The target is a DUF922 domain-containing protein from Sphingobium, or possibly one domain of it, with the sequence: MLSLVIATAVAASAPVHQTTVDHEGVTYHVNYRQTVTTKMRTIGISPGSRPGNQRCVWSATVQLDREIRRDRDTAPLVRRLAGDGHRVEGQVPGRCAGRRDYVETQIATSIEKARDKITAMAEADRANLPGEIRAAQALAMR

The starting binder is a nanobody (VHH) of 114 residues: QVQLQESGGGLVQAGGSLRLSCAASGSTSSISAMGWYRQAPGKQREFVAISGRDHTHYAGSVKGRFTISRDNAKNTVYLQMNSLEPEDTAVYYCNVLIRLSYYWGQGTQVTVSA

In silico complex, binder last:
């Protein structure tokens, strides 16, 4: 009997949406990963503002990177979806400095509330997949 | 790099309870939030709950039944699942948020029988 030592797995970044597409008898695996860019700015109401009167105003834009892979041993085709992405906004009490973890949690929560809209971006991209595969095949044959 | 270890899954009857645990180790200083996602057969992975430093959020389908908690000293997150329904059957994945990227464990199976 073979004993297997199971080590604690290293956490992996996971896609937010997955699908497959069949093209000319080949099944391709498609993964969408999100990239979030953020802006934040502390606002206050006067010089020497009391700490409780300041707010950190933030925005975040979610863009999707599409990975198309034929199999595990093949290098994937990676492309950012066109368009401006999906924007979420909010604010938290206090200055942005020193509250990074709190702001990041608020951003993550807001993104999860918008998850259906982000998933719809990936679902709408399905119509583009045959053309992307054909274009990649044409480049490989050059 | 961060390692995640989930535990606490299993088989339970509808109406029952389970408590999931997930411990993070390795480069944990950049973790801003810990949480849980799940994936039922034939479905996409879906959000369950997230816990930041002093803030939590739940998916609507589990609010009131599930409670997330966190032991920051141990870098461990828990999910107390009460009033379980067969629709809660899924693989439950621990996740951590680092620089707004999600990192996942290998998952633990929860099966709720009618």

Residues are numbered sequentially along each chain, without an antibody numbering scheme. The site centres on a target helix that runs through Arg100 to Lys113 and presents charged, polar and small hydrophobic side chains. The binder meets it with its three CDR loops and the framework residues Tyr37 and Phe47. Other framework residues and part of CDR3 lie along an alanine-rich loop near the target's N-terminus. All structures and outcomes here are computed, so each statement about binding is a prediction from a modelled interface.

The first mutant carries Tyr103→Met in CDR3, where the tyrosine rests against the target's Ala11, Ala12 and Ser13. It is predicted to bind worse than the starting design, which remains the running best. The mutant cannot be placed on the target with confidence, so its contacts are unknown. A flat, rigid ring may support this stretch of small residues better than a flexible methionine does.

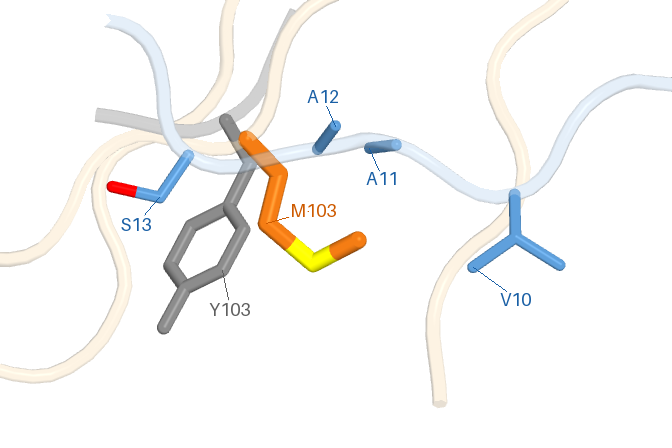
Tyr103→Met laid onto the earlier pose beside the target's Val10, Ala11, Ala12 and Ser13, with the old side chain gray, the new one orange and target residues blue, as in all close-ups. The close-ups each come from a single predicted structure, whose polar contacts are dashed; a bond that most other predictions lack is treated as absent in the text.

Arg53→Pro, in CDR2, replaces a residue that forms a salt bridge with the target's Asp101. Relative to the running best, the swap is predicted to favor complex formation, and it is carried forward. Proline sits against the target's Asp101 and Tyr102. The binder's His55 moves its hydrogen bond from Gln106 to Thr109, while its Leu97 and Tyr102 lose contacts with Ala108 and Glu112, respectively. A compact ring that stiffens the loop may be worth more here than an exposed salt bridge.

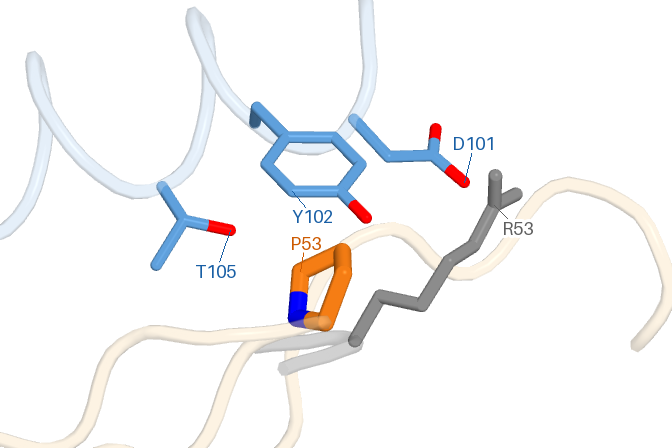
Arg53→Pro with the target's Asp101, Tyr102 and Thr105.

Leu100→Ile alters a CDR3 residue lodged among the target's Thr38, Glu104 and Ile107. The modelled grip on the target loosens greatly, and leucine stays. No reliable pose emerges. Since the two side chains are isomers, shape is the likely cause: isoleucine branches next to the backbone and may not fit where leucine does.

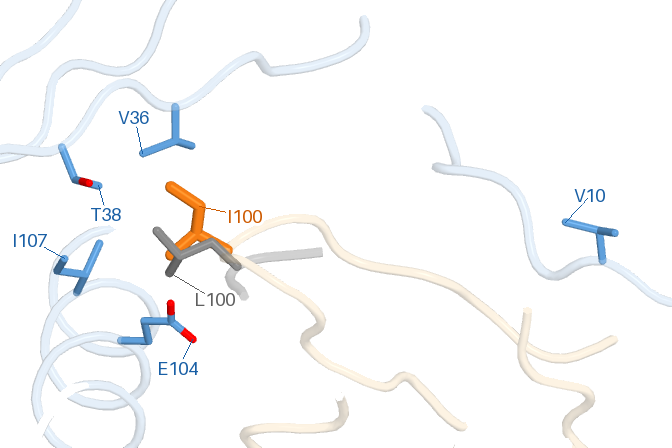
Leu100→Ile with the target's Val10, Val36, Thr38, Glu104 and Ile107.

Next door, Arg99→Lys changes a residue that only grazes the target's Val10 and Glu104. The predicted interface is less stable, and the swap is dropped. Lysine keeps just a faint contact with Glu104, a difference too small to explain the result. It does retain the positive charge while giving up arginine's flat guanidinium group, which may matter.

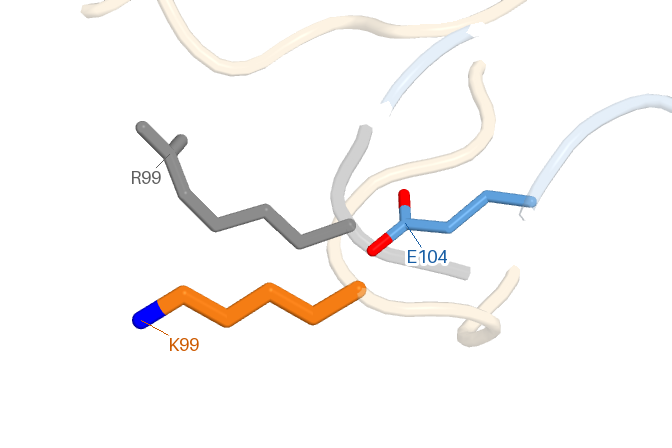
Arg99→Lys with the target's Glu104.

Ile50→Gln puts an amide at a CDR2 position that lightly touches the target's Ala108 and Thr109. The computed verdict is a severely impaired binder, so isoleucine is kept. The mutant's placement is too uncertain to read contacts from. Isoleucine may supply a nonpolar surface, facing the helix or supporting the binder's own loops, that glutamine cannot replace.

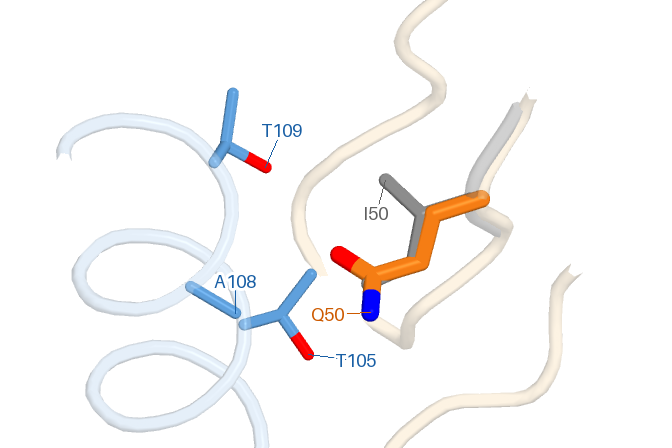
Ile50→Gln laid onto the earlier pose, with the target's Thr105, Ala108 and Thr109.

In CDR3, Ser101→Phe enlarges a residue in marginal contact with the target's Val10 and Ala11. This mutant is predicted to bind about as well as the running best and is not adopted. Phenylalanine merely brushes Ala11, so the added ring apparently finds little surface to bury.

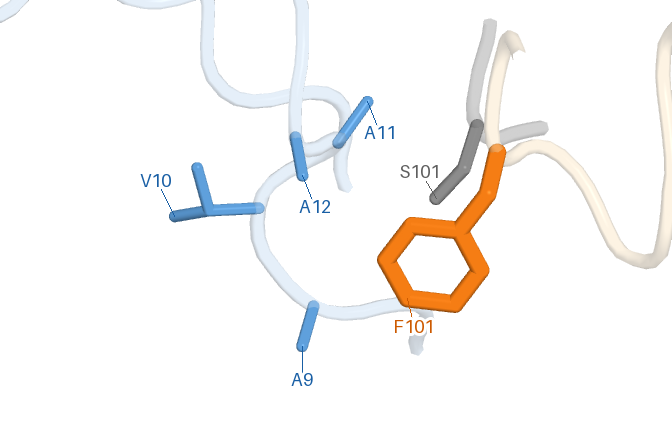
Ser101→Phe with the target's Ala9, Val10, Ala11 and Ala12.

Ile50→Phe revisits the binder position that skims the target's Ala108 and Thr109. In the model, the swap leaves complex formation essentially unaffected, and the running best stands. The ring settles against Ala108 and the binder's first residues gain contacts with the target's N-terminal loop, but Pro53 loses the target's Tyr102. Together with the glutamine mutant, this suggests that hydrophobic character matters more than exact shape at position 50.

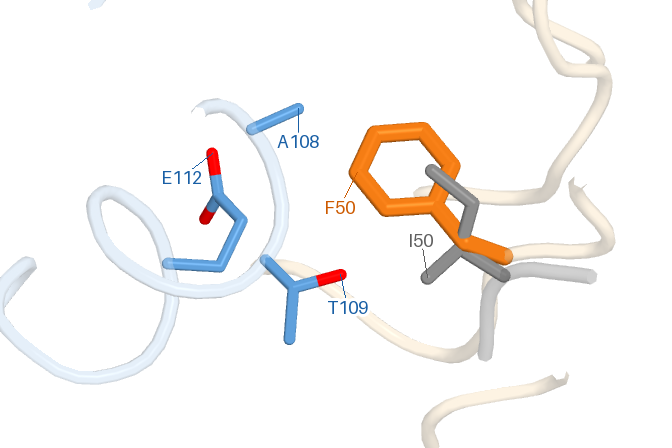
Ile50→Phe with the target's Ala108, Thr109 and Glu112.

Leu97→Gln replaces a CDR3 side chain that leans on the target's Glu104. The predicted grip loosens sharply, and the swap is discarded. No dependable arrangement of the complex is found. One possibility is that an amide confined between loop and helix loses its water without finding adequate partners.

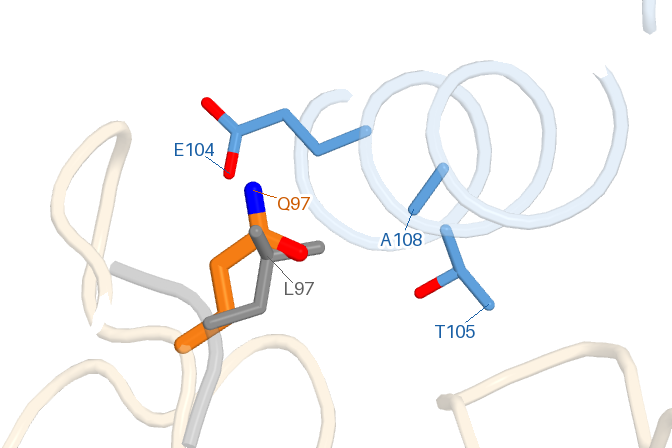
Leu97→Gln laid onto the earlier pose, with the target's Glu104, Thr105 and Ala108.

Leu97→Tyr exchanges the same leucine, beside the target's Glu104, for an aromatic residue. The modelled interface is about as stable as before, so leucine remains. The pose shifts, however, with tyrosine contacting the target's Ala108 and Glu112 and hydrogen bonding to Gln34, Glu112 and Arg115. Elsewhere, gains such as a salt bridge from the binder's Arg99 to Asp101 accompany losses by Ser32, Pro53 and Asp54 at that end of the helix. These changes may cancel, and tyrosine, unlike glutamine, preserves a large nonpolar surface.

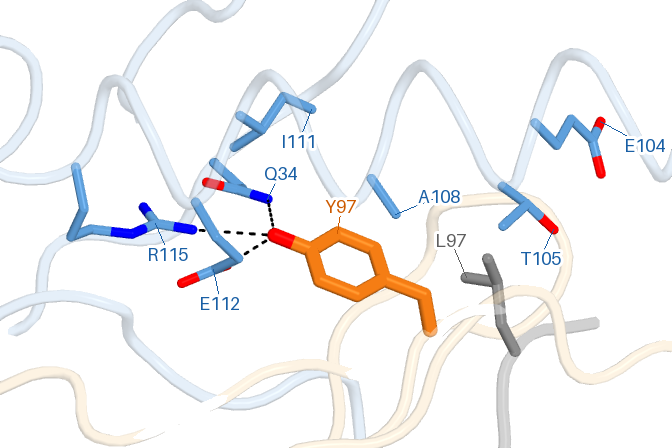
Leu97→Tyr with the target's Gln34, Glu104, Thr105, Ala108, Ile111, Glu112 and Arg115.

Ser101→Gln returns to the serine at the fringe of the target's Val10 and Ala11. The prediction is an improved binder, and this mutant becomes the running best. Glutamine makes no lasting contact with the target, so the contacts do not explain the gain. An effect on the conformation of CDR3 is possible.

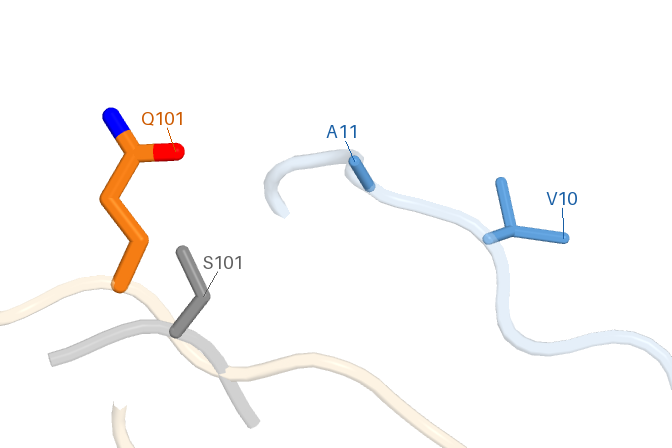
Ser101→Gln with the target's Val10 and Ala11.

His55→Leu, in CDR2, replaces a ring lying against the target's Thr109. The mutant is predicted to bind better, and the swap is retained. Leucine spans Thr105, Gln106 and Thr109, and the neighbouring Asp54 gains a hydrogen bond to the target's Tyr102. Although these helix residues are polar, their methyl and methylene groups offer a surface that an aliphatic side chain probably covers well.

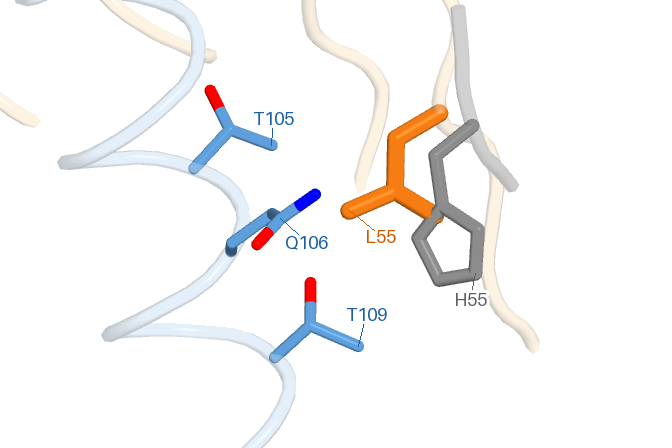
His55→Leu with the target's Thr105, Gln106 and Thr109.

His57→Ser shortens a CDR2 residue that contacts the target's Thr109 and Lys113. Relative to the running best, the swap is expected to disfavor complex formation, and histidine stays. Serine scarcely reaches Thr109 and no longer meets Lys113, which suggests that the position needs enough bulk to bridge adjacent turns of the helix.

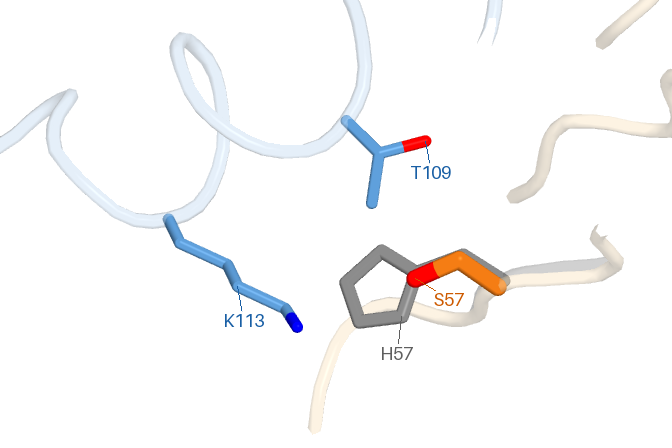
His57→Ser with the target's Thr109 and Lys113.

Asp54→Gly removes a CDR2 side chain that both rests against and hydrogen bonds to the target's Tyr102. The computed grip neither tightens nor loosens, and the running best is unchanged. Glycine retains only a glancing contact with the tyrosine. The lost bond may be worth little because water can supply equivalent partners.

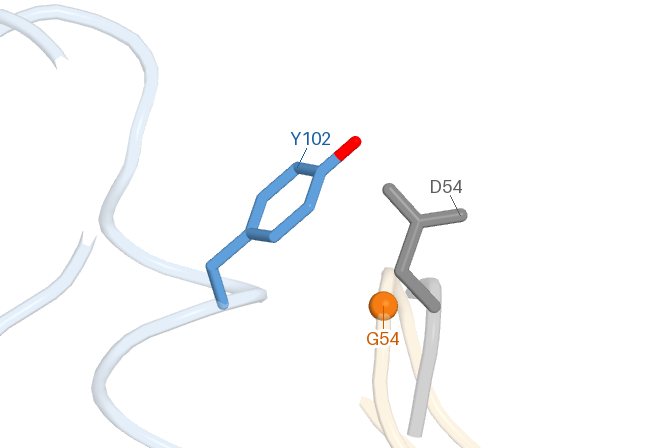
Asp54→Gly with the target's Tyr102.

In CDR1, Ala33→Thr enlarges a residue set against the target's Thr105. The interface is predicted to be far less stable, and alanine is kept. Threonine still touches Thr105, the binder's Ile50 gains contact with Ala108, and Asp54 loses its hydrogen bond to the target's Tyr102. These modest changes hardly account for the loss, particularly as glycine is tolerated at position 54. Crowding by the branched side chain is a plausible cause.

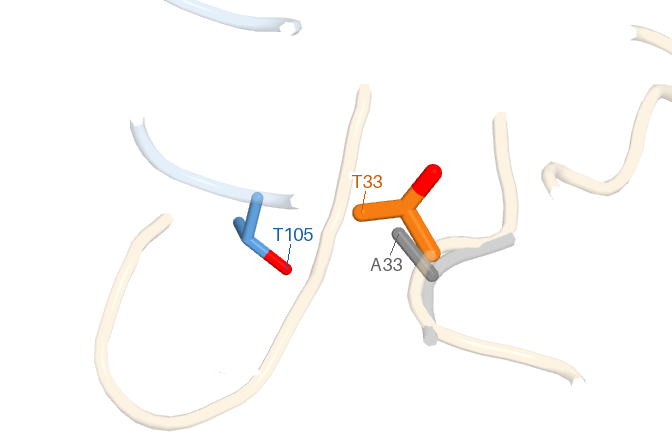
Ala33→Thr with the target's Thr105.

Arg99→Tyr changes a CDR3 residue that, in the current running best, hydrogen bonds through its backbone to the target's Glu104. The modelled result is an improved binder, and the swap is carried forward. Tyrosine keeps that bond and lays its ring against the target's Arg100. The binder's Leu100 gains a backbone hydrogen bond to Glu104, while Asp54 loses its bond to the target's Tyr102. A neutral aromatic ring probably suits the neighbouring arginine better than either arginine or lysine, whose charge would repel it.

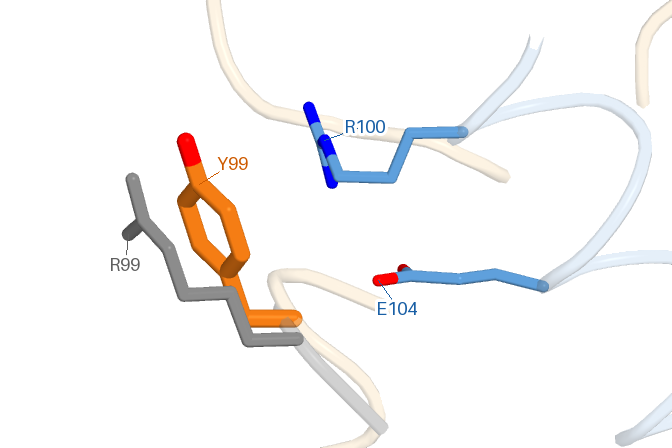
Arg99→Tyr with the target's Arg100 and Glu104.

Leu55→Arg introduces a charge where the binder covers the target's Thr105, Gln106 and Thr109. The mutant is predicted to bind about as well, and leucine is retained. Arginine contacts Thr105 and Gln106 but not Thr109, and the binder's Ala33 loses touch with Thr105. Its long aliphatic stem may stand in for leucine while the charged tip stays in water.

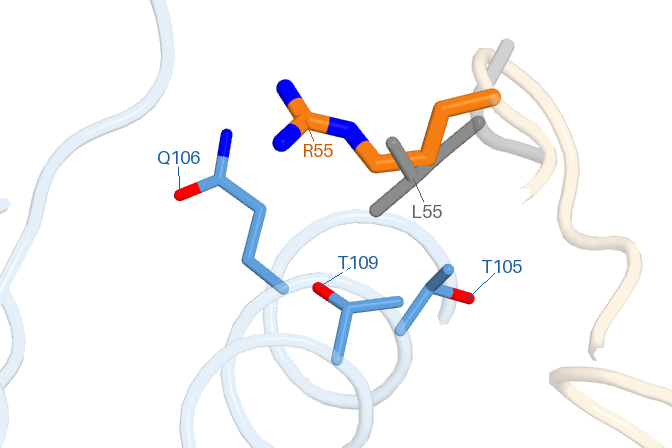
Leu55→Arg with the target's Thr105, Gln106 and Thr109.

Ser32→Ile replaces a CDR1 serine that hydrogen bonds to the target's Arg100 and Glu104, nestles against Asp101 and Glu104, and bonds through its backbone to Thr105. The swap is predicted to disfavor complex formation strongly and is not kept. Isoleucine holds on only to Asp101, and the binder's Ser30, Ala33 and Pro53 also lose contacts, despite some gains elsewhere. A bulky side chain without a hydroxyl probably both breaks the polar network and pushes the loop off the helix.

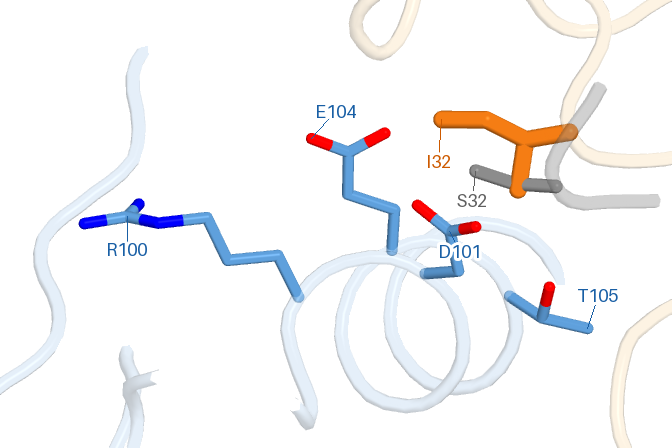
Ser32→Ile with the target's Arg100, Asp101, Glu104 and Thr105.

Pro53→Leu alters the CDR2 residue seated against the target's Asp101 and Tyr102. The modelled grip loosens greatly, so proline stays. Leucine leaves both partners and only grazes Thr105, and the binder's Ser32 loses its hydrogen bond to Arg100. Proline's advantage over both arginine and leucine therefore seems to lie in its compact shape or its restraint of the backbone, since hydrophobicity alone does not reproduce it.

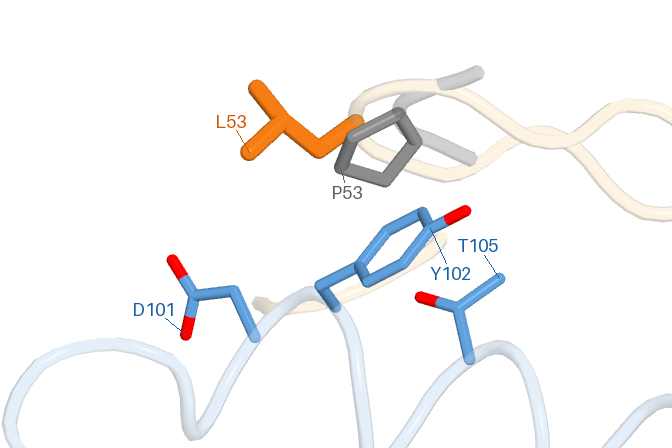
Pro53→Leu with the target's Asp101, Tyr102 and Thr105.

The best design overall combines Arg53→Pro, His55→Leu, Arg99→Tyr and Ser101→Gln. It is predicted to bind far better than the starting nanobody, and its interface is modelled with confidence. Its sequence is: QVQLQESGGGLVQAGGSLRLSCAASGSTSSISAMGWYRQAPGKQREFVAISGPDLTHYAGSVKGRFTISRDNAKNTVYLQMNSLEPEDTAVYYCNVLIYLQYYWGQGTQVTVSA

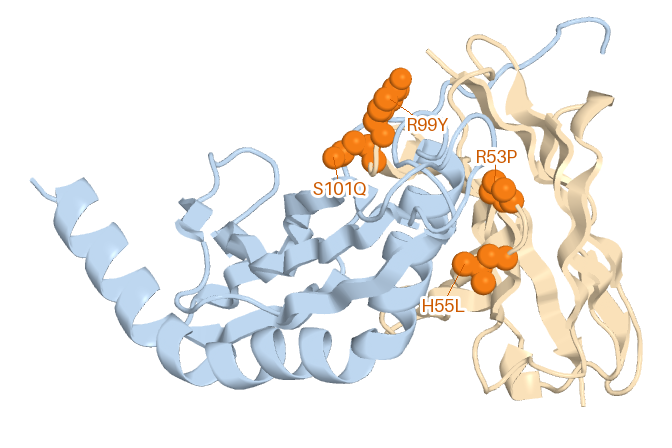
The whole final complex, with the target pale blue, the binder pale orange and the side chains that differ from the start as orange spheres.

For this target, the predictions favor a close fit along the helix from Arg100 to Lys113. In CDR1 they favor a small hydrogen-bonding serine at 32, facing Arg100 and Glu104, and an alanine at 33 against Thr105. In CDR2 they favor a hydrophobic residue at 50, proline at 53, an aliphatic stretch at 55 from leucine or arginine, and a residue with the reach of histidine at 57. In CDR3 they favor a large nonpolar surface at 97, tyrosine at 99 beside the target's Arg100, leucine at 100 and tyrosine at 103 along the N-terminal loop. Glutamine at 101 helps for reasons the contacts leave open, whereas the side chain at 54 appears dispensable. The framework contacts of Tyr37 and Phe47 with the target's Glu112 persist but are untested by mutation.

The same predictions argue against larger, branched side chains at binder positions 32 and 33, glutamine at 50 or 97, leucine at 53, serine at 57, positive charge at 99, isoleucine at 100 and methionine at 103. Although the helix is rich in charged residues, none of the retained swaps adds a charge, and the modelled interface appears to depend more on shape and backbone hydrogen bonds than on salt bridges.